YafQ is an mRNA interferase from Pseudomonadota, the RNA-cleaving toxin of a toxin–antitoxin pair. The site addressed here is a mostly helical surface bordered by a strand and loops, with a mix of hydrophobic and charged side chains.

Target sequence: MLEIVYQSRFKKDATGYANNKKAQKIILETIALLQTGKALPKKYKAHPLTGNYIGYLECHGMPDLHLIYQRSDSAVKLYRVGSHADLF

Starting binder, a nanobody: EVQLVESGGGLVQPGGSLRLSCAASGFTFSDYPMSWVRQAPGKGLEWVAVISSDGDFIDYVDSVKGRFTISRDNAKKSLYLQMNSLRAEDTAVYYCARRGLNFSPPRLGFDVRGQGTLVTVSS

Predicted starting complex, target first:
């Protein structure tokens, strides 16, 4: 199981979901999947990003809920979480 | 008030079986993915298994695949670990654990665990 590194921007983004149990459930489950080091199920539509997020991946836990992350052999680095409009 | 209480540990011979249970209280159990972790004598915590909140995703550490089965019953707020074909290396204190978004520094992201139940596999 990979170590989790929470970036400060991710922690701030996550506070926006404090009153949204459905989104929190999806965020927690997506993190659990990422920590296994296995490929995400296809429904998460994981793919590389470009531009300001070059070197990062994006996945979708539900419509308009995006996680921006990096995964290495030892850790999952969580950078951002939010809507498409907030992140892009 | 959040509590996780493990039970079902004991002494068993190699090749034997045990079923661990975890009773959850003080939170909405069905909203959380749950894990079993273990700590062998003199070692750190090792993740054993994870199950999603609705049970549609399950994974195990390679050393227990095919021998251990995680399950949950959300109506009973309970988590289970069926352990078959036990080996001496499975000797450990087993904890059930909850992941949270509290961002405190346990490296694995668990915010609550129980007191544990001891499993000893010995001749």
């Amino acid at each position: 199981m990979l170590e989790i590194v929470y970036q400060s921007r991710f922690k701030k983004d996550a506070t926006g979901y404090a009153n949204n149990k459905k989104a929190q459930k999806i965020i927690l489950e997506t993190i659990a999947l990422l920590q296994t080091g296995k490929a995400l199920p296809k429904k998460y539509k994981a793919h590389p990003l470009t531009g300001n997020y070059i070197g990062y991946l994006e996945c979708h836990g539900m419509p308009d809920l995006h996680l921006i992350y990096q995964r290495s052999d030892s850790a999952v680095k969580l950078y951002r979480v939010g809507s498409h409009a907030d992140l892009f | 008030e959040v509590q996780l209480v493990e039970s079902g540990g004991g002494l068993v011979q190699p090749g034997g079986s045990l079923r661990l249970s975890c009773a959850a209280s003080g939170f909405t159990f069905s909203d959380y993915p749950m894990s079993w972790v273990r700590q062998a004598p003199g070692k750190g915590l090792e993740w054993v298994a994870v199950i999603s909140s609705d049970g549609d995703f399950i994974d195990y550490v390679d050393s227990v695949k095919g021998r251990f089965t995680i399950s949950r019953d959300n109506a009973k707020k309970s988590l289970y670990l069926q352990m078959n074909s036990l080996r001496a290396e499975d000797t450990a204190v087993y904890y059930c654990a909850r992941r949270g978004l509290n961002f405190s520094p346990p490296r694995l992201g668990f915010d609550v665990r129980g007191q544990g139940t001891l499993v000893t596999v010995s001749s």

All structures and binding changes here come from computer predictions, not measurements. Residues are numbered sequentially along each chain, without an antibody numbering scheme. Each trial mutates the parent, meaning the best design so far.

## Trial 1

What happens on changing arginine 99 to leucine and leucine 101 to arginine in the binder's CDR3 loop? Arg99 lies against target Leu28 and Ile31 and hydrogen-bonds to Gln35, while Leu101 touches target Gln24 and Leu28.

Result: The swap is predicted to diminish binding and is dropped. No reliable pose emerges, though losing a hydrogen bond and moving a charge along a hydrophobic surface could both be costly.

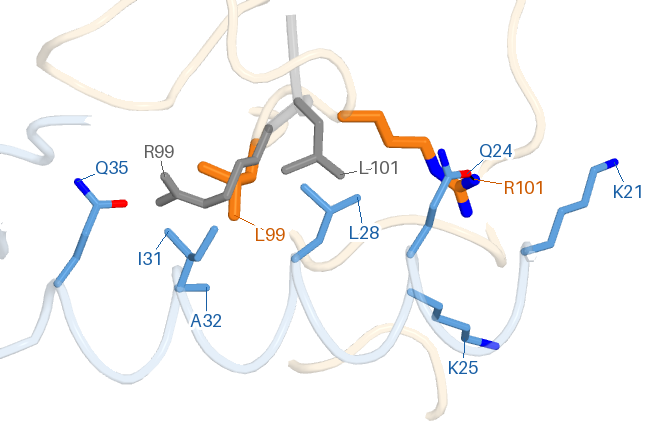
Arginine 99 to leucine and leucine 101 to arginine, with old side chains gray, new ones orange, and target residues including Leu28, Ile31 and Gln35 blue. Each close-up shows one of several predicted models, with close polar atoms joined by dashes; some don't hold up in repeat predictions, and the text doesn't count them.

## Trial 2

What about aspartate 59 to arginine in CDR2, with leucine 101 to phenylalanine? Asp59 touches target Thr36 and forms a salt bridge with Lys38, and Leu101 meets target Gln24 and Leu28.

Result: The pair is expected to enhance affinity and becomes the parent. Phe101 keeps leucine's partners and adds target Ala14, Tyr17 and Ile27, while Arg59 rests on target Leu33. The larger ring plausibly fills the hydrophobic surface better, but this trial does not separate the mutations.

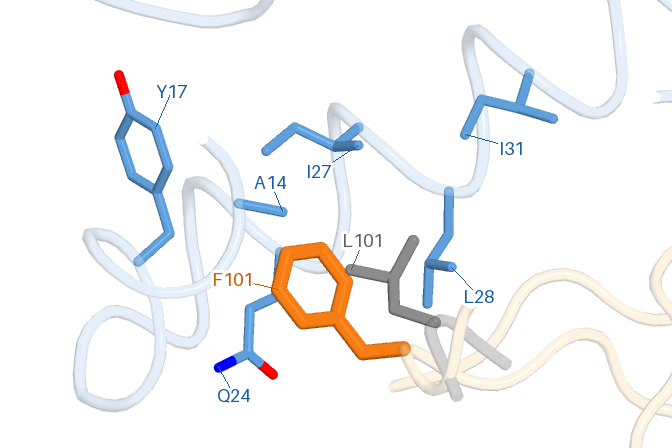
Leucine 101 to phenylalanine, with target Ala14, Tyr17, Gln24, Ile27 and Leu28.

## Trial 3

How does the binder respond to aspartate 54 to glutamate and arginine 99 to tyrosine? Asp54 in CDR2 sits near the like charge of target Glu29, and Arg99 began with contacts to target Leu28, Ile31 and Gln35.

Result: The predicted effect is positive, and both mutations are kept. Glu54 forms a salt bridge with target Lys25, Tyr99 lies against target Ala32, and binder Asp56 now pairs with target Lys43. Better charge matching and aromatic packing may each contribute.

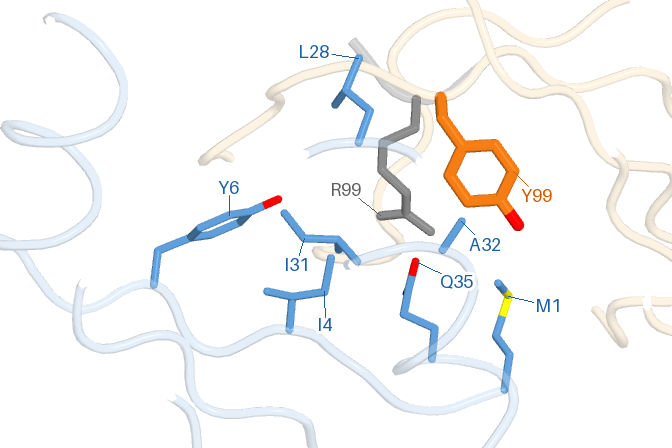
Arginine 99 to tyrosine, with target Leu28, Ile31, Ala32 and Gln35.

## Trial 4

What follows from tyrosine 99 to methionine and arginine 107 to tryptophan, both in CDR3? Tyr99 touches target Ala32. Arg107 lies against target Ile4 and hydrogen-bonds to its backbone.

Result: Predicted binding falls sharply, so the parent stays. The variant cannot be placed with confidence, leaving it unclear which mutation is responsible.

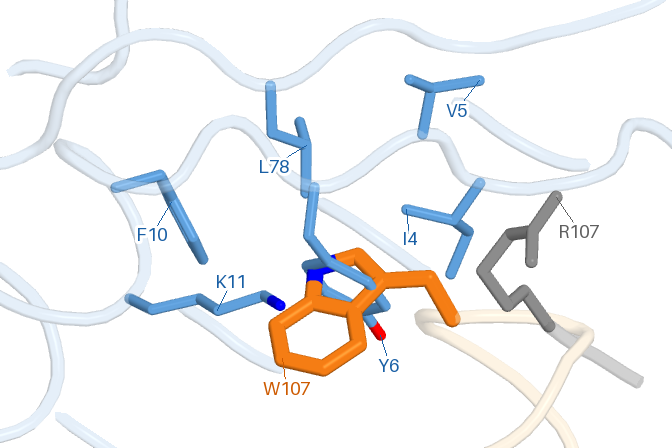
Arginine 107 to tryptophan, overlaid on the parent's pose, with target Ile4, Val5 and Tyr6.

## Trial 5

What do phenylalanine 103 to arginine and phenylalanine 110 to tryptophan do? In CDR3, Phe103 contacts target Tyr6 and Lys11, and Phe110 contacts target Met1.

Result: They are expected to reduce affinity greatly and are discarded. Trp110 still reaches Met1, but Arg103 finds no stable partner. Replacing a ring with a positive charge near target Lys11 is a likely cause, although Trp110 may share the blame.

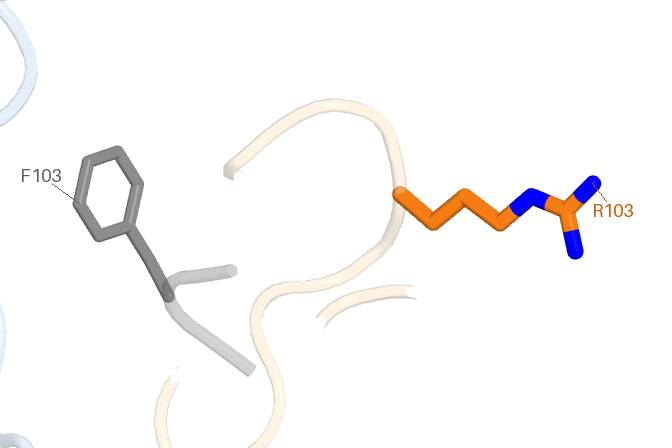
Phenylalanine 103 to arginine, with the parent overlaid on the new pose and no target residue near enough to draw.

## Trial 6

How does CDR2 take serine 52 to lysine and aspartate 56 to leucine? Ser52 touches target Glu29, and Asp56 makes a salt bridge with target Lys43.

Result: The predicted effect is negative, and the parent stands. Lys52 keeps the Glu29 contact and hydrogen-bonds to target Tyr44, but sits close to Lys43. Leu56 makes no lasting contact. Target Lys43 thus trades an acidic partner for a like charge, which probably outweighs the new bond.

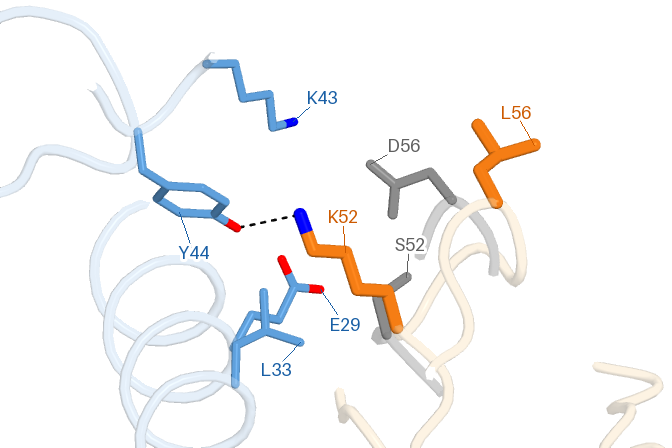
Serine 52 to lysine and aspartate 56 to leucine, with target Glu29, Leu33, Lys43 and Tyr44.

## Trial 7

What comes of proline 33 to serine and glycine 100 to valine? Pro33 in CDR1 rests on target Leu28 and Glu29, while Gly100 in CDR3 only grazes Leu28.

Result: These mutations are predicted to diminish binding severely and are not kept. There is no dependable pose to inspect. Proline restricts a backbone and glycine permits unusual turns, so either replacement might reshape its loop.

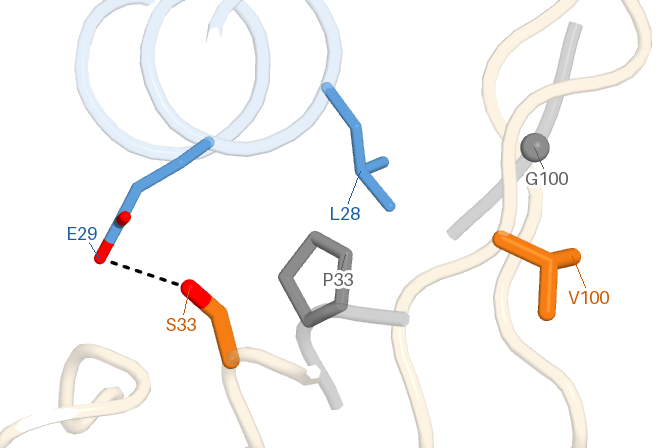
Proline 33 to serine and glycine 100 to valine, with target Leu28 and Glu29.

## Trial 8

What if CDR1 changes by aspartate 31 to tyrosine and proline 33 to isoleucine? Asp31 brushes target Lys21 and Lys25, and Pro33 sits on target Leu28 and Glu29.

Result: Expected affinity drops steeply, and the parent remains. Again the pose is uncertain. Hydrophobicity alone may not replace proline, though removing an acid near the target's lysines could also matter.

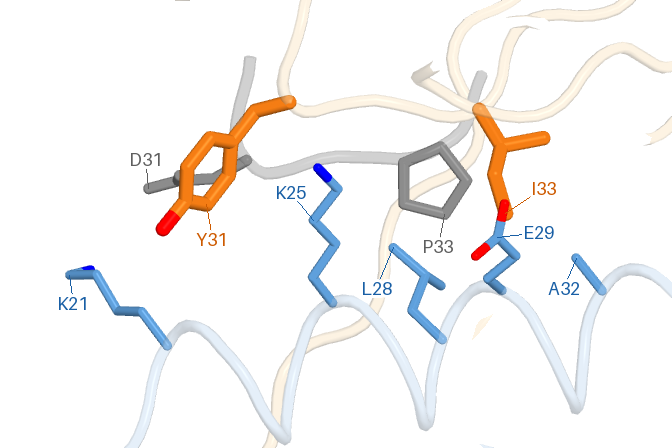
Aspartate 31 to tyrosine and proline 33 to isoleucine, with target Lys21, Lys25, Leu28 and Glu29.

## Trial 9

What does proline 33 to histidine do alone, at the same contact with target Leu28 and Glu29?

Result: The predicted effect is strongly negative, and the mutation is dropped. No trustworthy pose is found, but this time position 33 is isolated. Together with the serine and isoleucine variants, this suggests that proline's compact, rigid ring suits this spot on the helix.

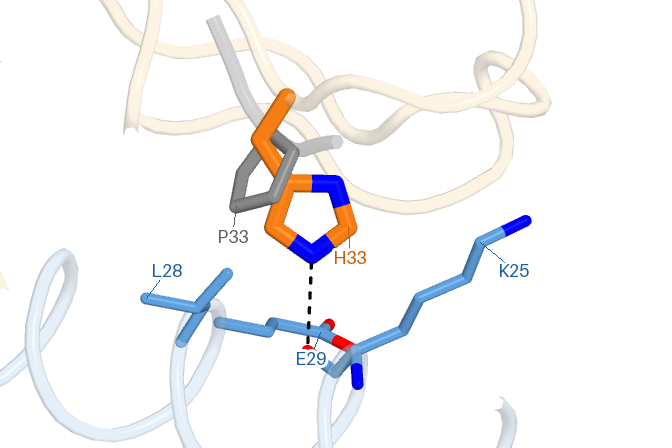
Proline 33 to histidine, with target Lys25, Leu28 and Glu29.

## Trial 10

How does tyrosine 99 to valine fare? The parent's Tyr99 lies against target Ala32.

Result: It is expected to reduce affinity substantially and is set aside. The binder shifts and Val99 meets target Leu28. Binder Phe101 trades target Ile27 for Tyr6, which binder Phe103 loses. Tyrosine's bulk may hold CDR3 in position, consistent with the earlier paired trials carrying leucine or methionine here.

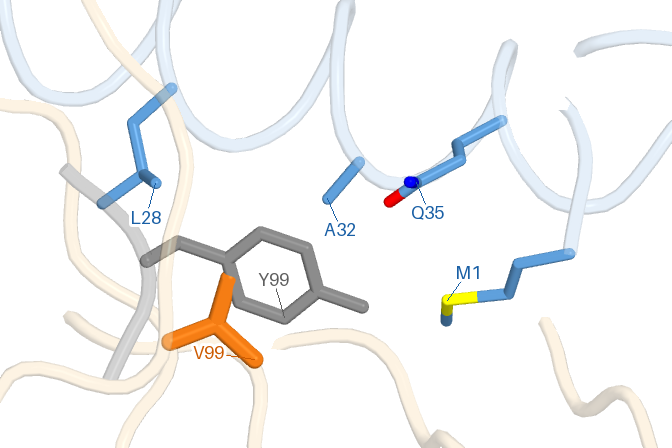
Tyrosine 99 to valine, with target Met1, Leu28, Ala32 and Gln35.

## Trial 11

What is the effect of arginine 59 to aspartate with leucine 108 to proline? Arg59 now only skims the target around Thr36 and Lys38. Leu108 in CDR3 touches target Met1, and its backbone hydrogen-bonds to target Gln35.

Result: The combination is predicted to diminish binding and is not carried forward. Asp59 forms a salt bridge with Lys38 and Pro108 meets target Tyr6. However, the Gln35 bond disappears, as does the backbone pairing of binder Arg107 with target Ile4. Proline, which lacks an amide hydrogen, may disrupt this stretch.

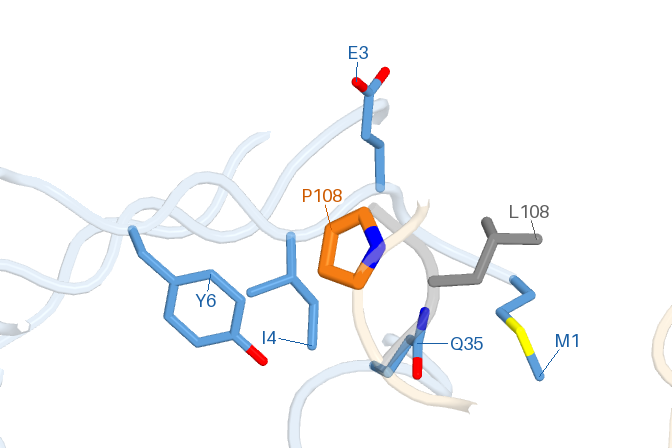
Leucine 108 to proline, with target Met1, Ile4, Tyr6 and Gln35.

## Trial 12

And what of arginine 59 to aspartate by itself, replacing those faint contacts around target Thr36 and Lys38?

Result: Predicted binding is essentially unchanged, so the parent keeps Arg59. Asp59 gains the salt bridge with Lys38, perhaps offset by binder Lys65 approaching that same lysine. This points to Pro108 as the liability in the previous trial.

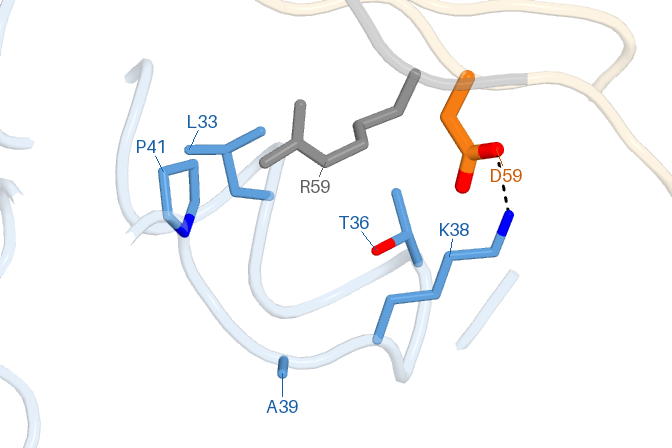
Arginine 59 to aspartate, with target Leu33, Thr36, Lys38, Ala39 and Pro41.

## Trial 13

What happens with serine 30 to threonine and arginine 107 to leucine? Ser30 in CDR1 just reaches target Lys25, while Arg107 holds target Ile4 through packing and hydrogen bonds.

Result: A large loss of affinity is predicted, and the parent is retained. Thr30 makes a backbone hydrogen bond to Lys25, but Leu107 leaves Ile4 and merely grazes target Tyr6. Losing the grip on this strand is the likelier explanation, though it is not tested alone.

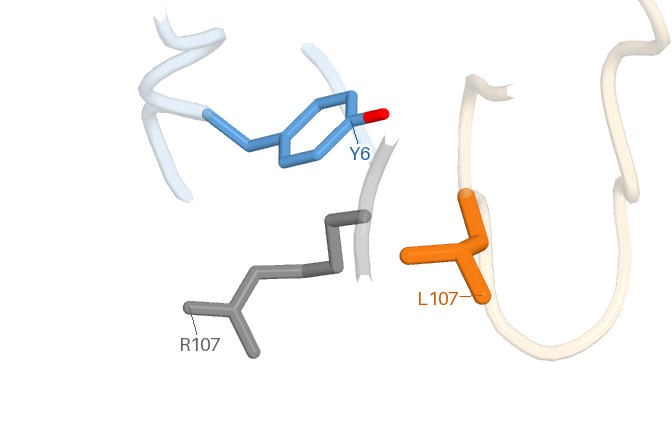
Arginine 107 to leucine, with the parent overlaid on the new pose, beside target Tyr6.

## Trial 14

How does proline 105 to threonine play out? This CDR3 proline has no consistent contact with the target.

Result: The mutation is predicted to boost binding and enters the parent. Thr105 has no consistent contact either, but the binder shifts. Its Asp31 replaces Glu54 as the salt-bridge partner of target Lys25, and its Tyr32 meets target Leu28. A freer loop may settle better, although contacts at position 105 do not explain the gain.

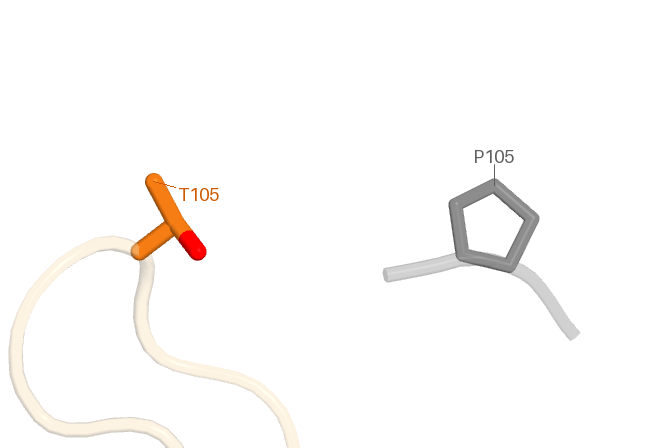
Proline 105 to threonine, with the parent overlaid on the new pose and no target residue near enough to draw.

## Trial 15

What about tyrosine 32 to methionine and phenylalanine 103 to histidine? Tyr32 in CDR1 touches target Leu28, and Phe103 now nestles among target Ala14, Tyr17, Gln24 and Ile27.

Result: The predicted effect is heavily negative, and neither mutation is kept. With no reliable pose, the cause is uncertain. A smaller, more polar ring may suit this largely hydrophobic patch poorly, echoing the variant with arginine at 103.

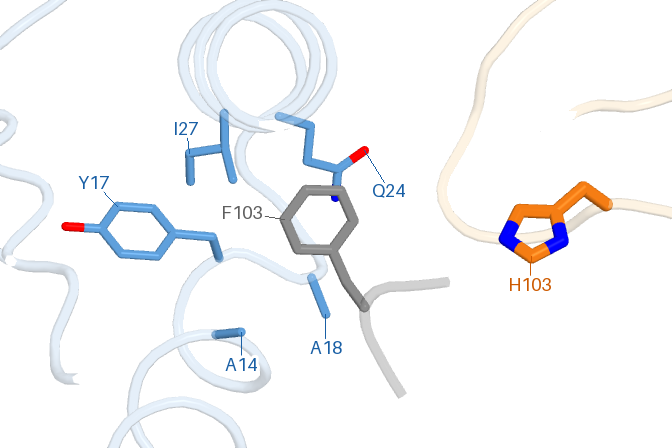
Phenylalanine 103 to histidine, overlaid on the parent's pose, with target Ala14, Tyr17, Gln24 and Ile27.

## Trial 16

What does arginine 59 to aspartate do in the current parent, where Arg59 lies against target Thr36 and Lys38?

Result: Here it is expected to enhance affinity, and it is adopted. Asp59 touches the same residues without a salt bridge, and binder Tyr32 leaves target Leu28, so the contacts offer no clear explanation. An acid near Lys38 may be more useful in the shifted pose than in trial 12, where it made little difference.

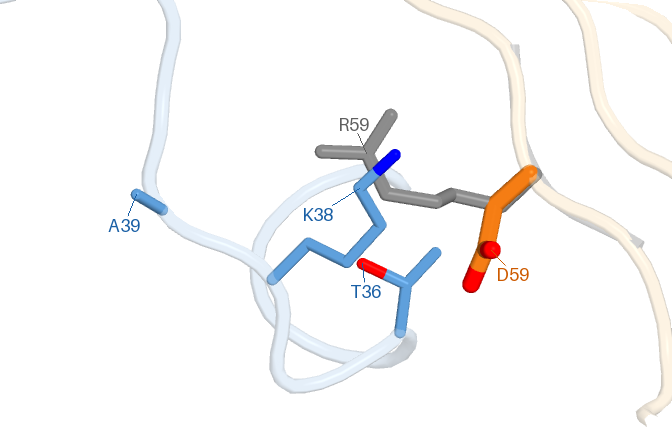
Arginine 59 to aspartate, with target Thr36, Lys38 and Ala39.

## Trial 17

What results from phenylalanine 101 to tyrosine? Phe101 now sits among target Tyr6, Phe10, Leu28 and Ile31.

Result: The mutation is predicted to diminish binding, and the parent stays. Tyr101 loses target Phe10 while keeping the other contacts. Its hydroxyl is probably hard to accommodate in such nonpolar surroundings.

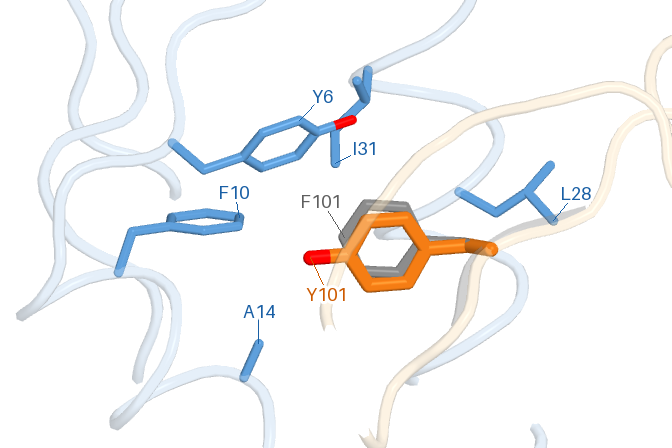
Phenylalanine 101 to tyrosine, with target Tyr6, Phe10, Leu28 and Ile31.

## The best design and its interface

The best design comes from trial 16 and is predicted to bind far better than the start, with a confidently modelled interface. It carries aspartate 54 to glutamate, arginine 99 to tyrosine, leucine 101 to phenylalanine and proline 105 to threonine. Position 59 is back to aspartate.

Final sequence: EVQLVESGGGLVQPGGSLRLSCAASGFTFSDYPMSWVRQAPGKGLEWVAVISSEGDFIDYVDSVKGRFTISRDNAKKSLYLQMNSLRAEDTAVYYCARYGFNFSTPRLGFDVRGQGTLVTVSS

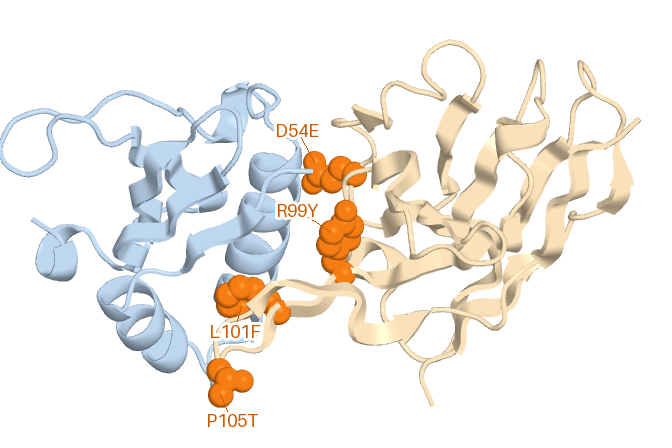
The final complex, with the target pale blue, the binder pale orange, and side chains that differ from the start as orange spheres.

The predictions favor an aromatic CDR3 on the target's hydrophobic face. Binder Phe101 covers target Tyr6, Phe10, Leu28 and Ile31, binder Phe103 covers target Ala14, Tyr17, Gln24 and Ile27, and binder Tyr99 rests on target Ala32. The binder's Leu108 adds nonpolar packing and a backbone hydrogen bond to target Tyr6. Threonine is preferred to proline at 105, apparently for indirect reasons, while CDR1 does best with Pro33 against target Leu28 and Glu29.

Around this core, the predictions favor acids facing the target's lysines: Asp31 at target Lys25, Glu54 and Asp56 at target Lys43, and, depending on the pose, Asp59 near target Lys38. Binder Ser53 hydrogen-bonds to target Glu29, and binder Phe57 covers target Leu33, Thr36, Lys38 and Pro41.

Single mutations argue against histidine at 33, valine at 99 and an added hydroxyl at 101. With less certainty, paired mutations argue against polar or charged residues at 103, proline at 108, positive charge near target Lys43, and hydrophobic replacements for binder Arg107 in poses where it holds the target's strand.